# Nanobody replacements against a MIP18 family-like domain-containing protein

Target, a MIP18 family-like domain-containing protein from Alphaproteobacteria: MSVGDEEGAAPAELPEYVAYAGTELAKGAEKAKMYDIVEKIRTVSDPEIPLNVYDMGLIYKIDQSDNGDIYIEMTVTAPTCPIAGELPQQVANAVSEVAGTGKIEVKIVWEPAWTPERMTDEAKEMLELI

Starting nanobody, numbered sequentially along the chain: EVQLVESGGGLVQAGGSLRLSCAASGFTLGTGITGWYRQAPGKQRVVVASITAKGSTFYSNSVKGRFTISRDNAKNTVYLQMNSLKPEDTAVYYCAKFSLSLIGGILRLLSYWGQGTQVTVSS

Predicted starting complex, target first:
Amino acid sequence: MSVGDEEGAAPAELPEYVAYAGTELAKGAEKAKMYDIVEKIRTVSDPEIPLNVYDMGLIYKIDQSDNGDIYIEMTVTAPTCPIAGELPQQVANAVSEVAGTGKIEVKIVWEPAWTPERMTDEAKEMLELI
Amino acid sequence: EVQLVESGGGLVQAGGSLRLSCAASGFTLGTGITGWYRQAPGKQRVVVASITAKGSTFYSNSVKGRFTISRDNAKNTVYLQMNSLKPEDTAVYYCAKFSLSLIGGILRLLSYWGQGTQVTVSS
Repeated sequence: MSVGDEEGAAPAELPEYVAYAGTELAKGAEKAKMYDIVEKIRTVSDPEIPLNVYDMGLIYKIDQSDNGDIYIEMTVTAPTCPIAGELPQQVANAVSEVAGTGKIEVKIVWEPAWTPERMTDEAKEMLELI
Repeated sequence: EVQLVESGGGLVQAGGSLRLSCAASGFTLGTGITGWYRQAPGKQRVVVASITAKGSTFYSNSVKGRFTISRDNAKNTVYLQMNSLKPEDTAVYYCAKFSLSLIGGILRLLSYWGQGTQVTVSS
């Protein structure tokens, strides 16, 4: 570990957080509907702002494979959030509760950085902007 | 000048109750979202409960059914009624307000935090 050894060292890379949940979906089983996956993600709250992660605009990508596996890219409101590693696990656990999902992978991405413009109109209304 | 001041913390035995208050000056708590957060020793600060301008509420699973958030607009104050307290509820409790603002053409999420009030629940 060489943190702090050299003045002017390149900025440290942002940490990689990946979370997993769920088990393989039986072959031939009906895949979950995207609506149900999104509704379950809405049950997960941002730890700092008391709004759900979907309406905050923190979910960047949801990919569903033919076998029912779910891959999600998401972010946090600031790269220095001390619980950034816990939030993807909460999302993965929530999605795994939806019938018809297989293995779940949720990855924190750092680009593009989150901004409040990504919030849904409903979330902005709760904060009384719109 | 915006200020949030928490009060009502203290020492209480398990099973007891406390009511926390968060009084605001310099802005109204009838807008935006106001929340209660707590930070236990050695842990990260986490949301406990929140209330929106329209009165919708949120509670973390660990306090649902035991804690109640409410707002008195005439006193510009938000409360947290904490019942059936457990040693696990021991923490510094913070009041926070969140709002969106357009500053220099850029949308910004602003937050304002109080200094915190200690709650200690003995077994």

All structures and binding effects described here were computed, and none was measured.

## G to A at position 32 and S to N at position 50

This mutant was less likely to bind, by the model, than the starting nanobody, which remained the template. In CDR1, G32 had grazed target M126 and L127, while S50 in CDR2 had rested against target P50. Either larger side chain may have crowded the interface, but the mutant could not be placed reliably.

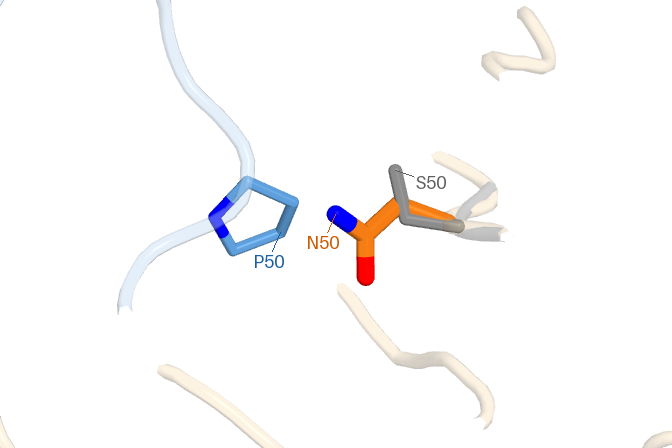
S to N at position 50, overlaid on the earlier pose near target P50, with the old side chain gray, the new one orange and the target blue. Only one of the repeated predictions is pictured each time, with dashes for its possible hydrogen bonds; the text goes by what most predictions agree on, which may be fewer bonds.

## A to G at position 53 and S to A at position 101

Predicted affinity was higher, and the mutant became the template. Position 53 made no lasting contact in either form. Unlike serine, A101 in CDR3 brushed target L129 and I130. Beside it, binder L100 gained backbone hydrogen bonds with target E128 and I130, and binder L102 met target L129. Closer pairing with the target's tail may explain the gain, though neither replacement was tested alone.

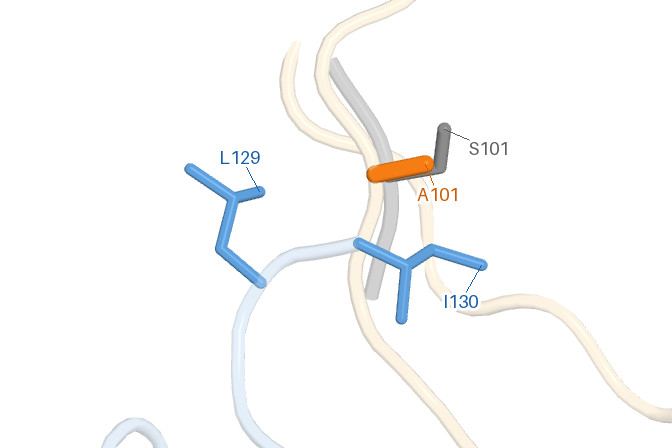
S to A at position 101, with target L129 and I130.

## L to I at position 107 and L to P at position 109

The pair brought a large predicted loss and was dropped. In CDR3, L107 had lain against target P116 and E117, and L109 against target I49 and L127. No dependable pose emerged. Proline restricts the backbone and isoleucine branches close to it, so either could have distorted the loop.

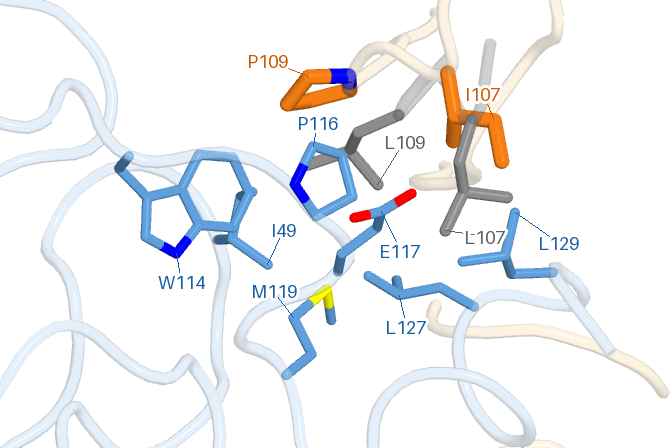
L to I at position 107 and L to P at position 109, with target I49, P116, E117 and L127.

## S to T at position 56 and F to H at position 98

This mutant outperformed the template in silico and replaced it. Position 56 formed no steady contact before or after. F98 in CDR3 had packed against target I49 and P50; histidine kept I49 and added a hydrogen bond to the target's E48 backbone, which phenylalanine's ring cannot make. The backbone of binder G32 also bonded to target E128, and binder A101 settled against target I130.

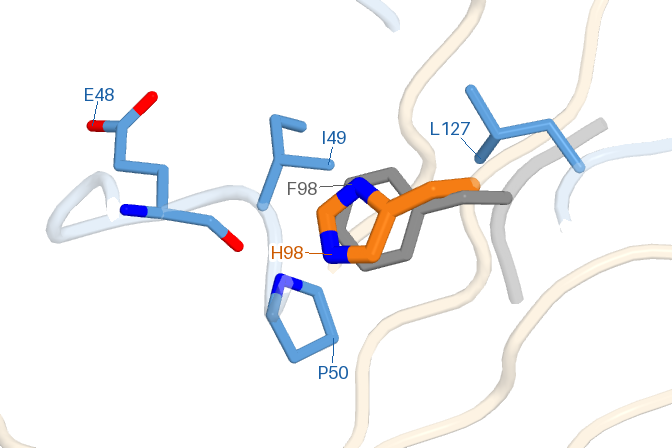
F to H at position 98, with target E48, I49 and P50.

## L to I at position 107 and S to Y at position 111

These replacements were predicted to weaken binding greatly, so the template stood. Binder L107 had covered target P116 and E117, while binder S111 had only skimmed target I49. With no trustworthy pose, altered branching at 107 and tyrosine's bulk at 111 both remained possible causes.

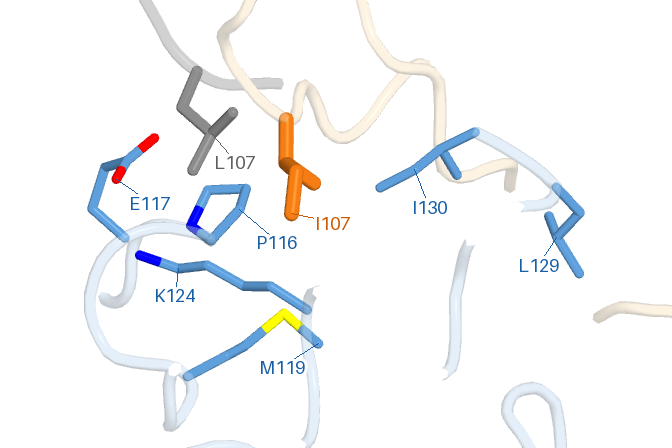
L to I at position 107, with target P116 and E117.

## H to F at position 98

Restoring phenylalanine lowered predicted affinity, and histidine stayed. The ring regained target P50 but gave up the hydrogen bond to the target's E48 backbone, and binder G32 lost its bond to target E128. This isolated comparison suggested that a polar ring suited the site better than extra hydrophobic contact.

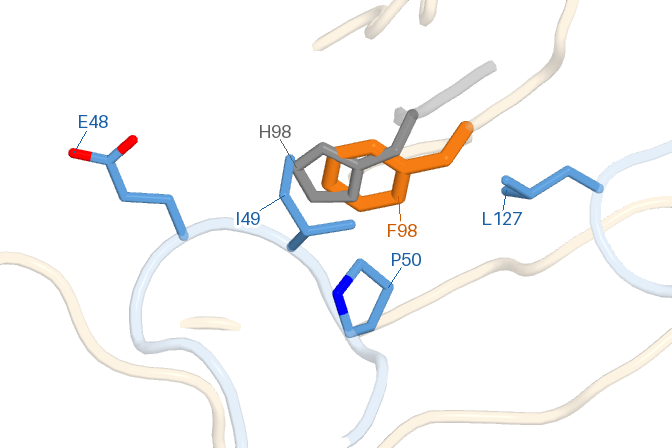
H to F at position 98, with target E48, I49 and P50.

## I to F at position 33 and S to L at position 111

By the model, this mutant was far less likely to bind, and it was set aside. I33 in CDR1 had nestled among target P50, L51, M126 and L127, whereas binder S111 had hardly reached target I49. An aromatic ring may have overfilled the site at 33, but no reliable pose supported this, and leucine could have contributed.

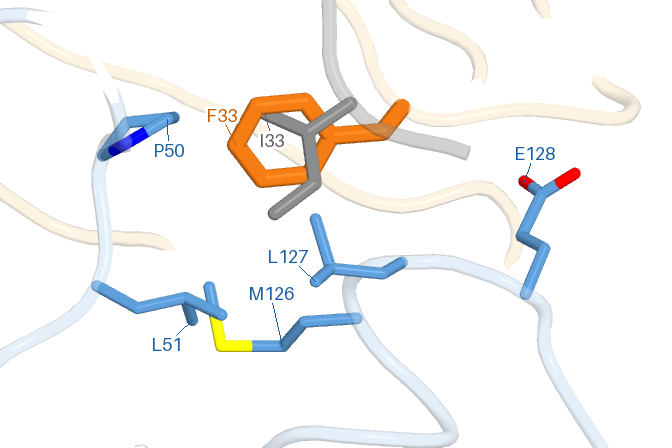
I to F at position 33, with target P50, L51, M126 and L127.

## L to N at position 107 and R to K at position 108

Predicted affinity was much lower, leaving the template unchanged. Binder N107 hydrogen-bonded to target E117 but lost leucine's packing on P116, which position 108 touched only lightly in either form. Binder T31, G32 and L100 lost interactions with target E128, while T31 and L100 found other partners. The new polar bonds apparently did not repay those losses.

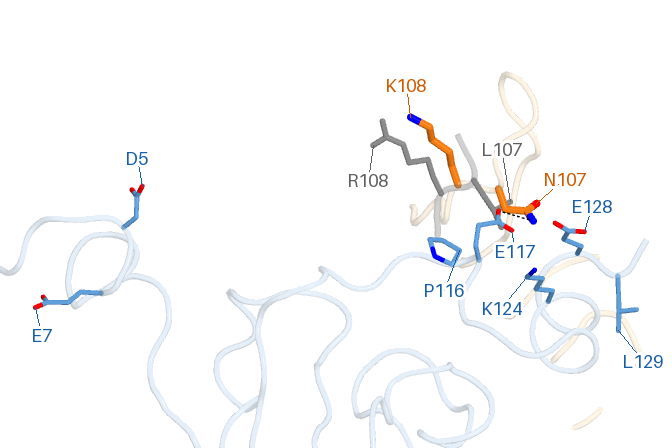
L to N at position 107 and R to K at position 108, with target P116 and E117.

## L to F at position 100

This single replacement caused a large predicted loss and was not kept. Binder L100 had fitted against target K124, L127 and L129, its backbone pairing with target E128 and I130. The mutant could not be positioned with confidence, perhaps because the broad, rigid ring did not fit where leucine had.

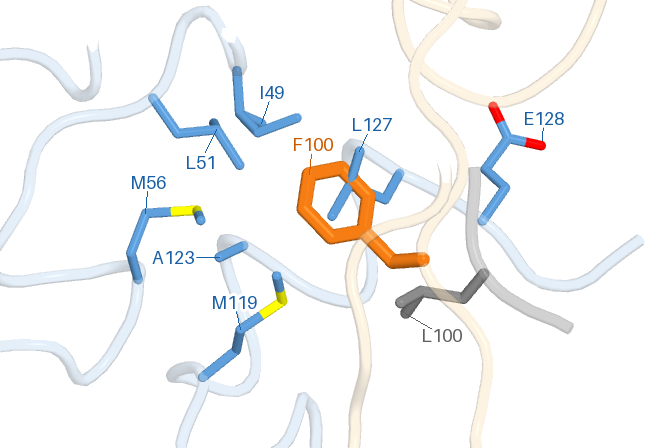
L to F at position 100, overlaid on the earlier pose, with target M119, A123, L127 and E128.

## S to R at position 99 and Y to K at position 112

The mutant underperformed in silico and was discarded. S99 in CDR3 had sat against target I130, whereas arginine only grazed target L127 and E128. Binder G32 and L100 lost their backbone bonds to target E128. Position 112 had no steady contact either way, making arginine the likelier cause.

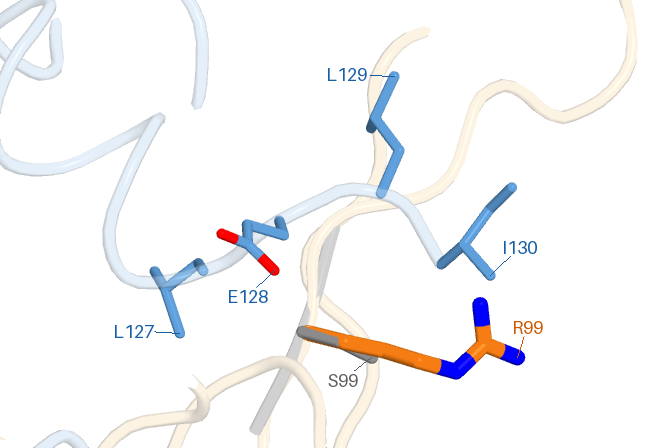
S to R at position 99, with target L127, E128 and I130.

## L to W at position 107 and S to A at position 111

Binding was predicted to weaken sharply, and the template was retained. Tryptophan lay against target W114, T115 and P116, leaving E117, and alanine lost serine's faint contact with target I49. The pose shifted: new contacts formed around target P47 and P50, but binder Y37 and H98 lost their bonds to the target's E48 backbone. The large ring may have levered the nanobody out of position.

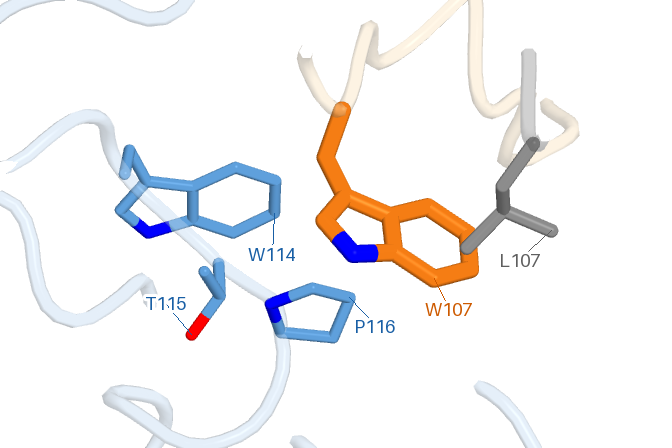
L to W at position 107, with the old binder overlaid on the new pose beside target W114, T115 and P116.

## F to D at position 58

A predicted gain made this mutant the template. Neither phenylalanine nor aspartate at this CDR2 position touched the target consistently, so the contacts did not explain the result.

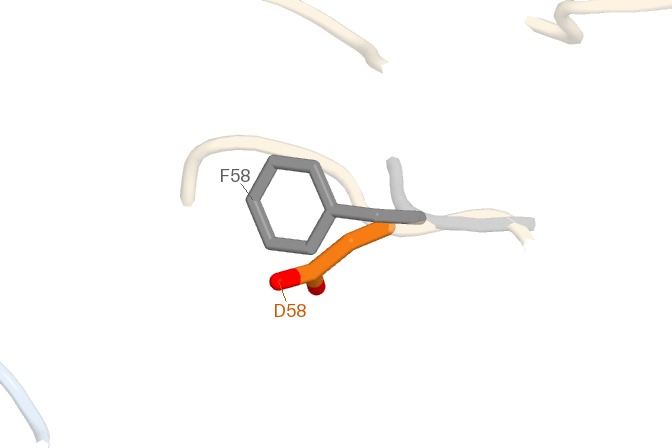
F to D at position 58, with no target residue near enough to draw.

## H to F at position 98 and A to S at position 101

This double reversion had lower predicted affinity and was not carried forward. Binder F98 again traded the bond to target E48 for contact with P50, and serine lost alanine's light touch on target L129 and I130. Binder Y37 and W113 also stopped packing against target E48.

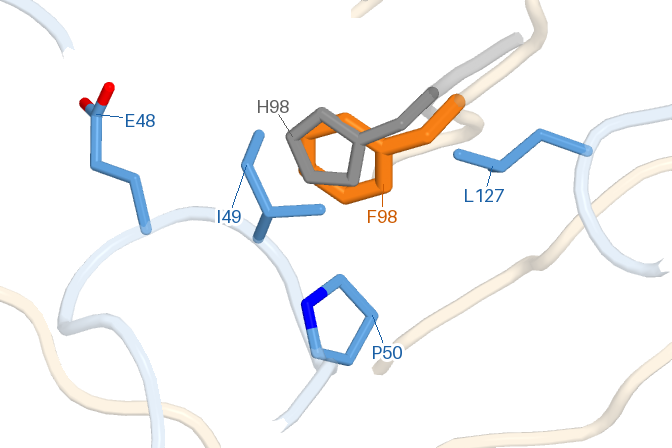
H to F at position 98, with target E48, I49 and P50.

## S to R at position 99

On its own, arginine underperformed by a wide margin in silico, so serine stayed. Contact with target I130 gave way to a glancing one with L127, and binder G32 again lost its bond to target E128. Although binder L100 gained contacts, the long, charged side chain seemed to disturb the fit against the target's tail.

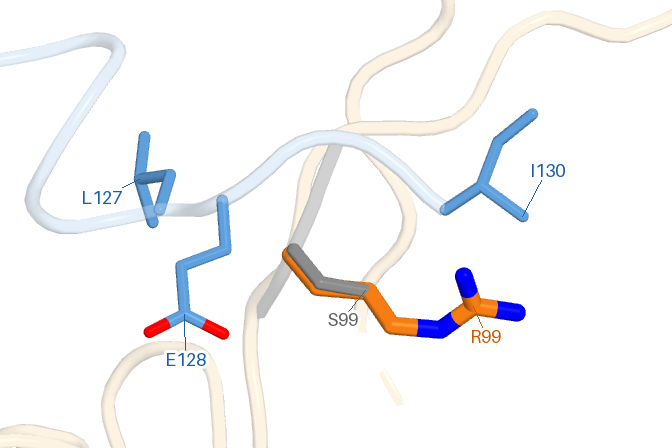
S to R at position 99, with target L127, E128 and I130.

## I to L at position 33 and G to H at position 53

The result was a predicted loss, and the template held. Binder L33 kept target P50, L51 and L127 but lost M126. Binder H53 hydrogen-bonded to target E125 and leaned on E128, which glycine had scarcely reached. The added contacts brought no net benefit, though neither replacement could be blamed alone.

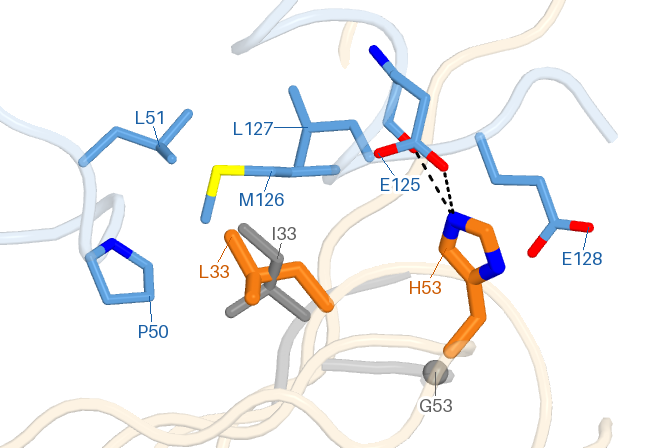
I to L at position 33 and G to H at position 53, with target P50, E125, M126 and E128.

## T to S at position 31 and H to F at position 98

The model rated this mutant less likely to bind than the template, which was kept. Lacking threonine's methyl group, S31 in CDR1 made only slight contact with target E128. Binder F98 again forfeited the bond to target E48, and hydrogen bonds from binder G32 to target E128 and binder Q44 to target E86 also disappeared.

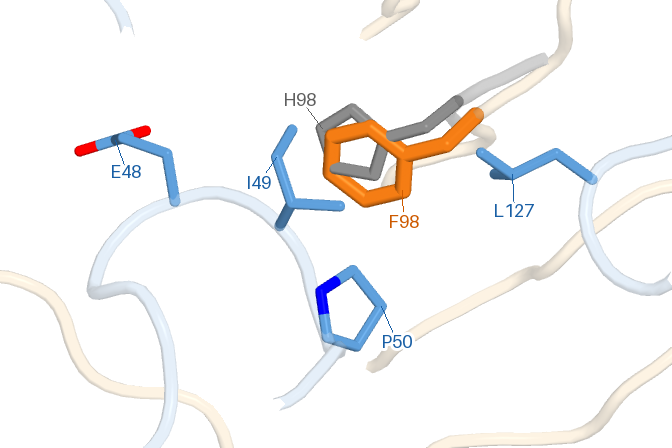
H to F at position 98, with target E48, I49 and P50.

## The highest-ranked design

The last template ranked highest: EVQLVESGGGLVQAGGSLRLSCAASGFTLGTGITGWYRQAPGKQRVVVASITGKGTTDYSNSVKGRFTISRDNAKNTVYLQMNSLKPEDTAVYYCAKHSLALIGGILRLLSYWGQGTQVTVSS

It carried A to G at position 53, S to T at position 56, F to D at position 58, F to H at position 98 and S to A at position 101. Its predicted affinity was far higher than the starting nanobody's, and its interface was modelled with moderate confidence.

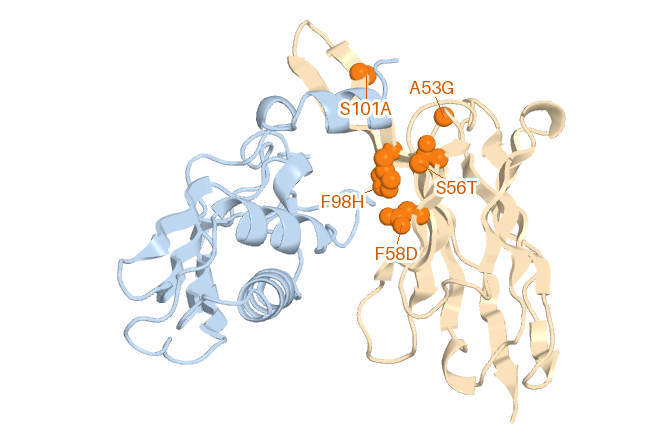
The final complex, with the target pale blue, the binder pale orange and side chains that differ from the start as orange spheres.

## What the predictions favored

At the target's E48 to L51 loop, the predictions favored binder side chains that could hydrogen-bond to the backbone, Y37 and H98, alongside aliphatic I33 and L109. At the target's tail, they favored leucine at binder position 100 between small residues at 99 and 101, with backbone bonds from binder G32 and L100. Leucine at 107 appeared to suit target P116 and E117, although every alternative came with a second replacement. Aspartate at 58 was preferred without an evident contact.

The clearest things to avoid were phenylalanine at 98 or 100 and arginine at 99, each tested alone. Paired replacements also cautioned against changing binder I33 or L107, placing proline at 109, or enlarging positions 32, 50 and 111.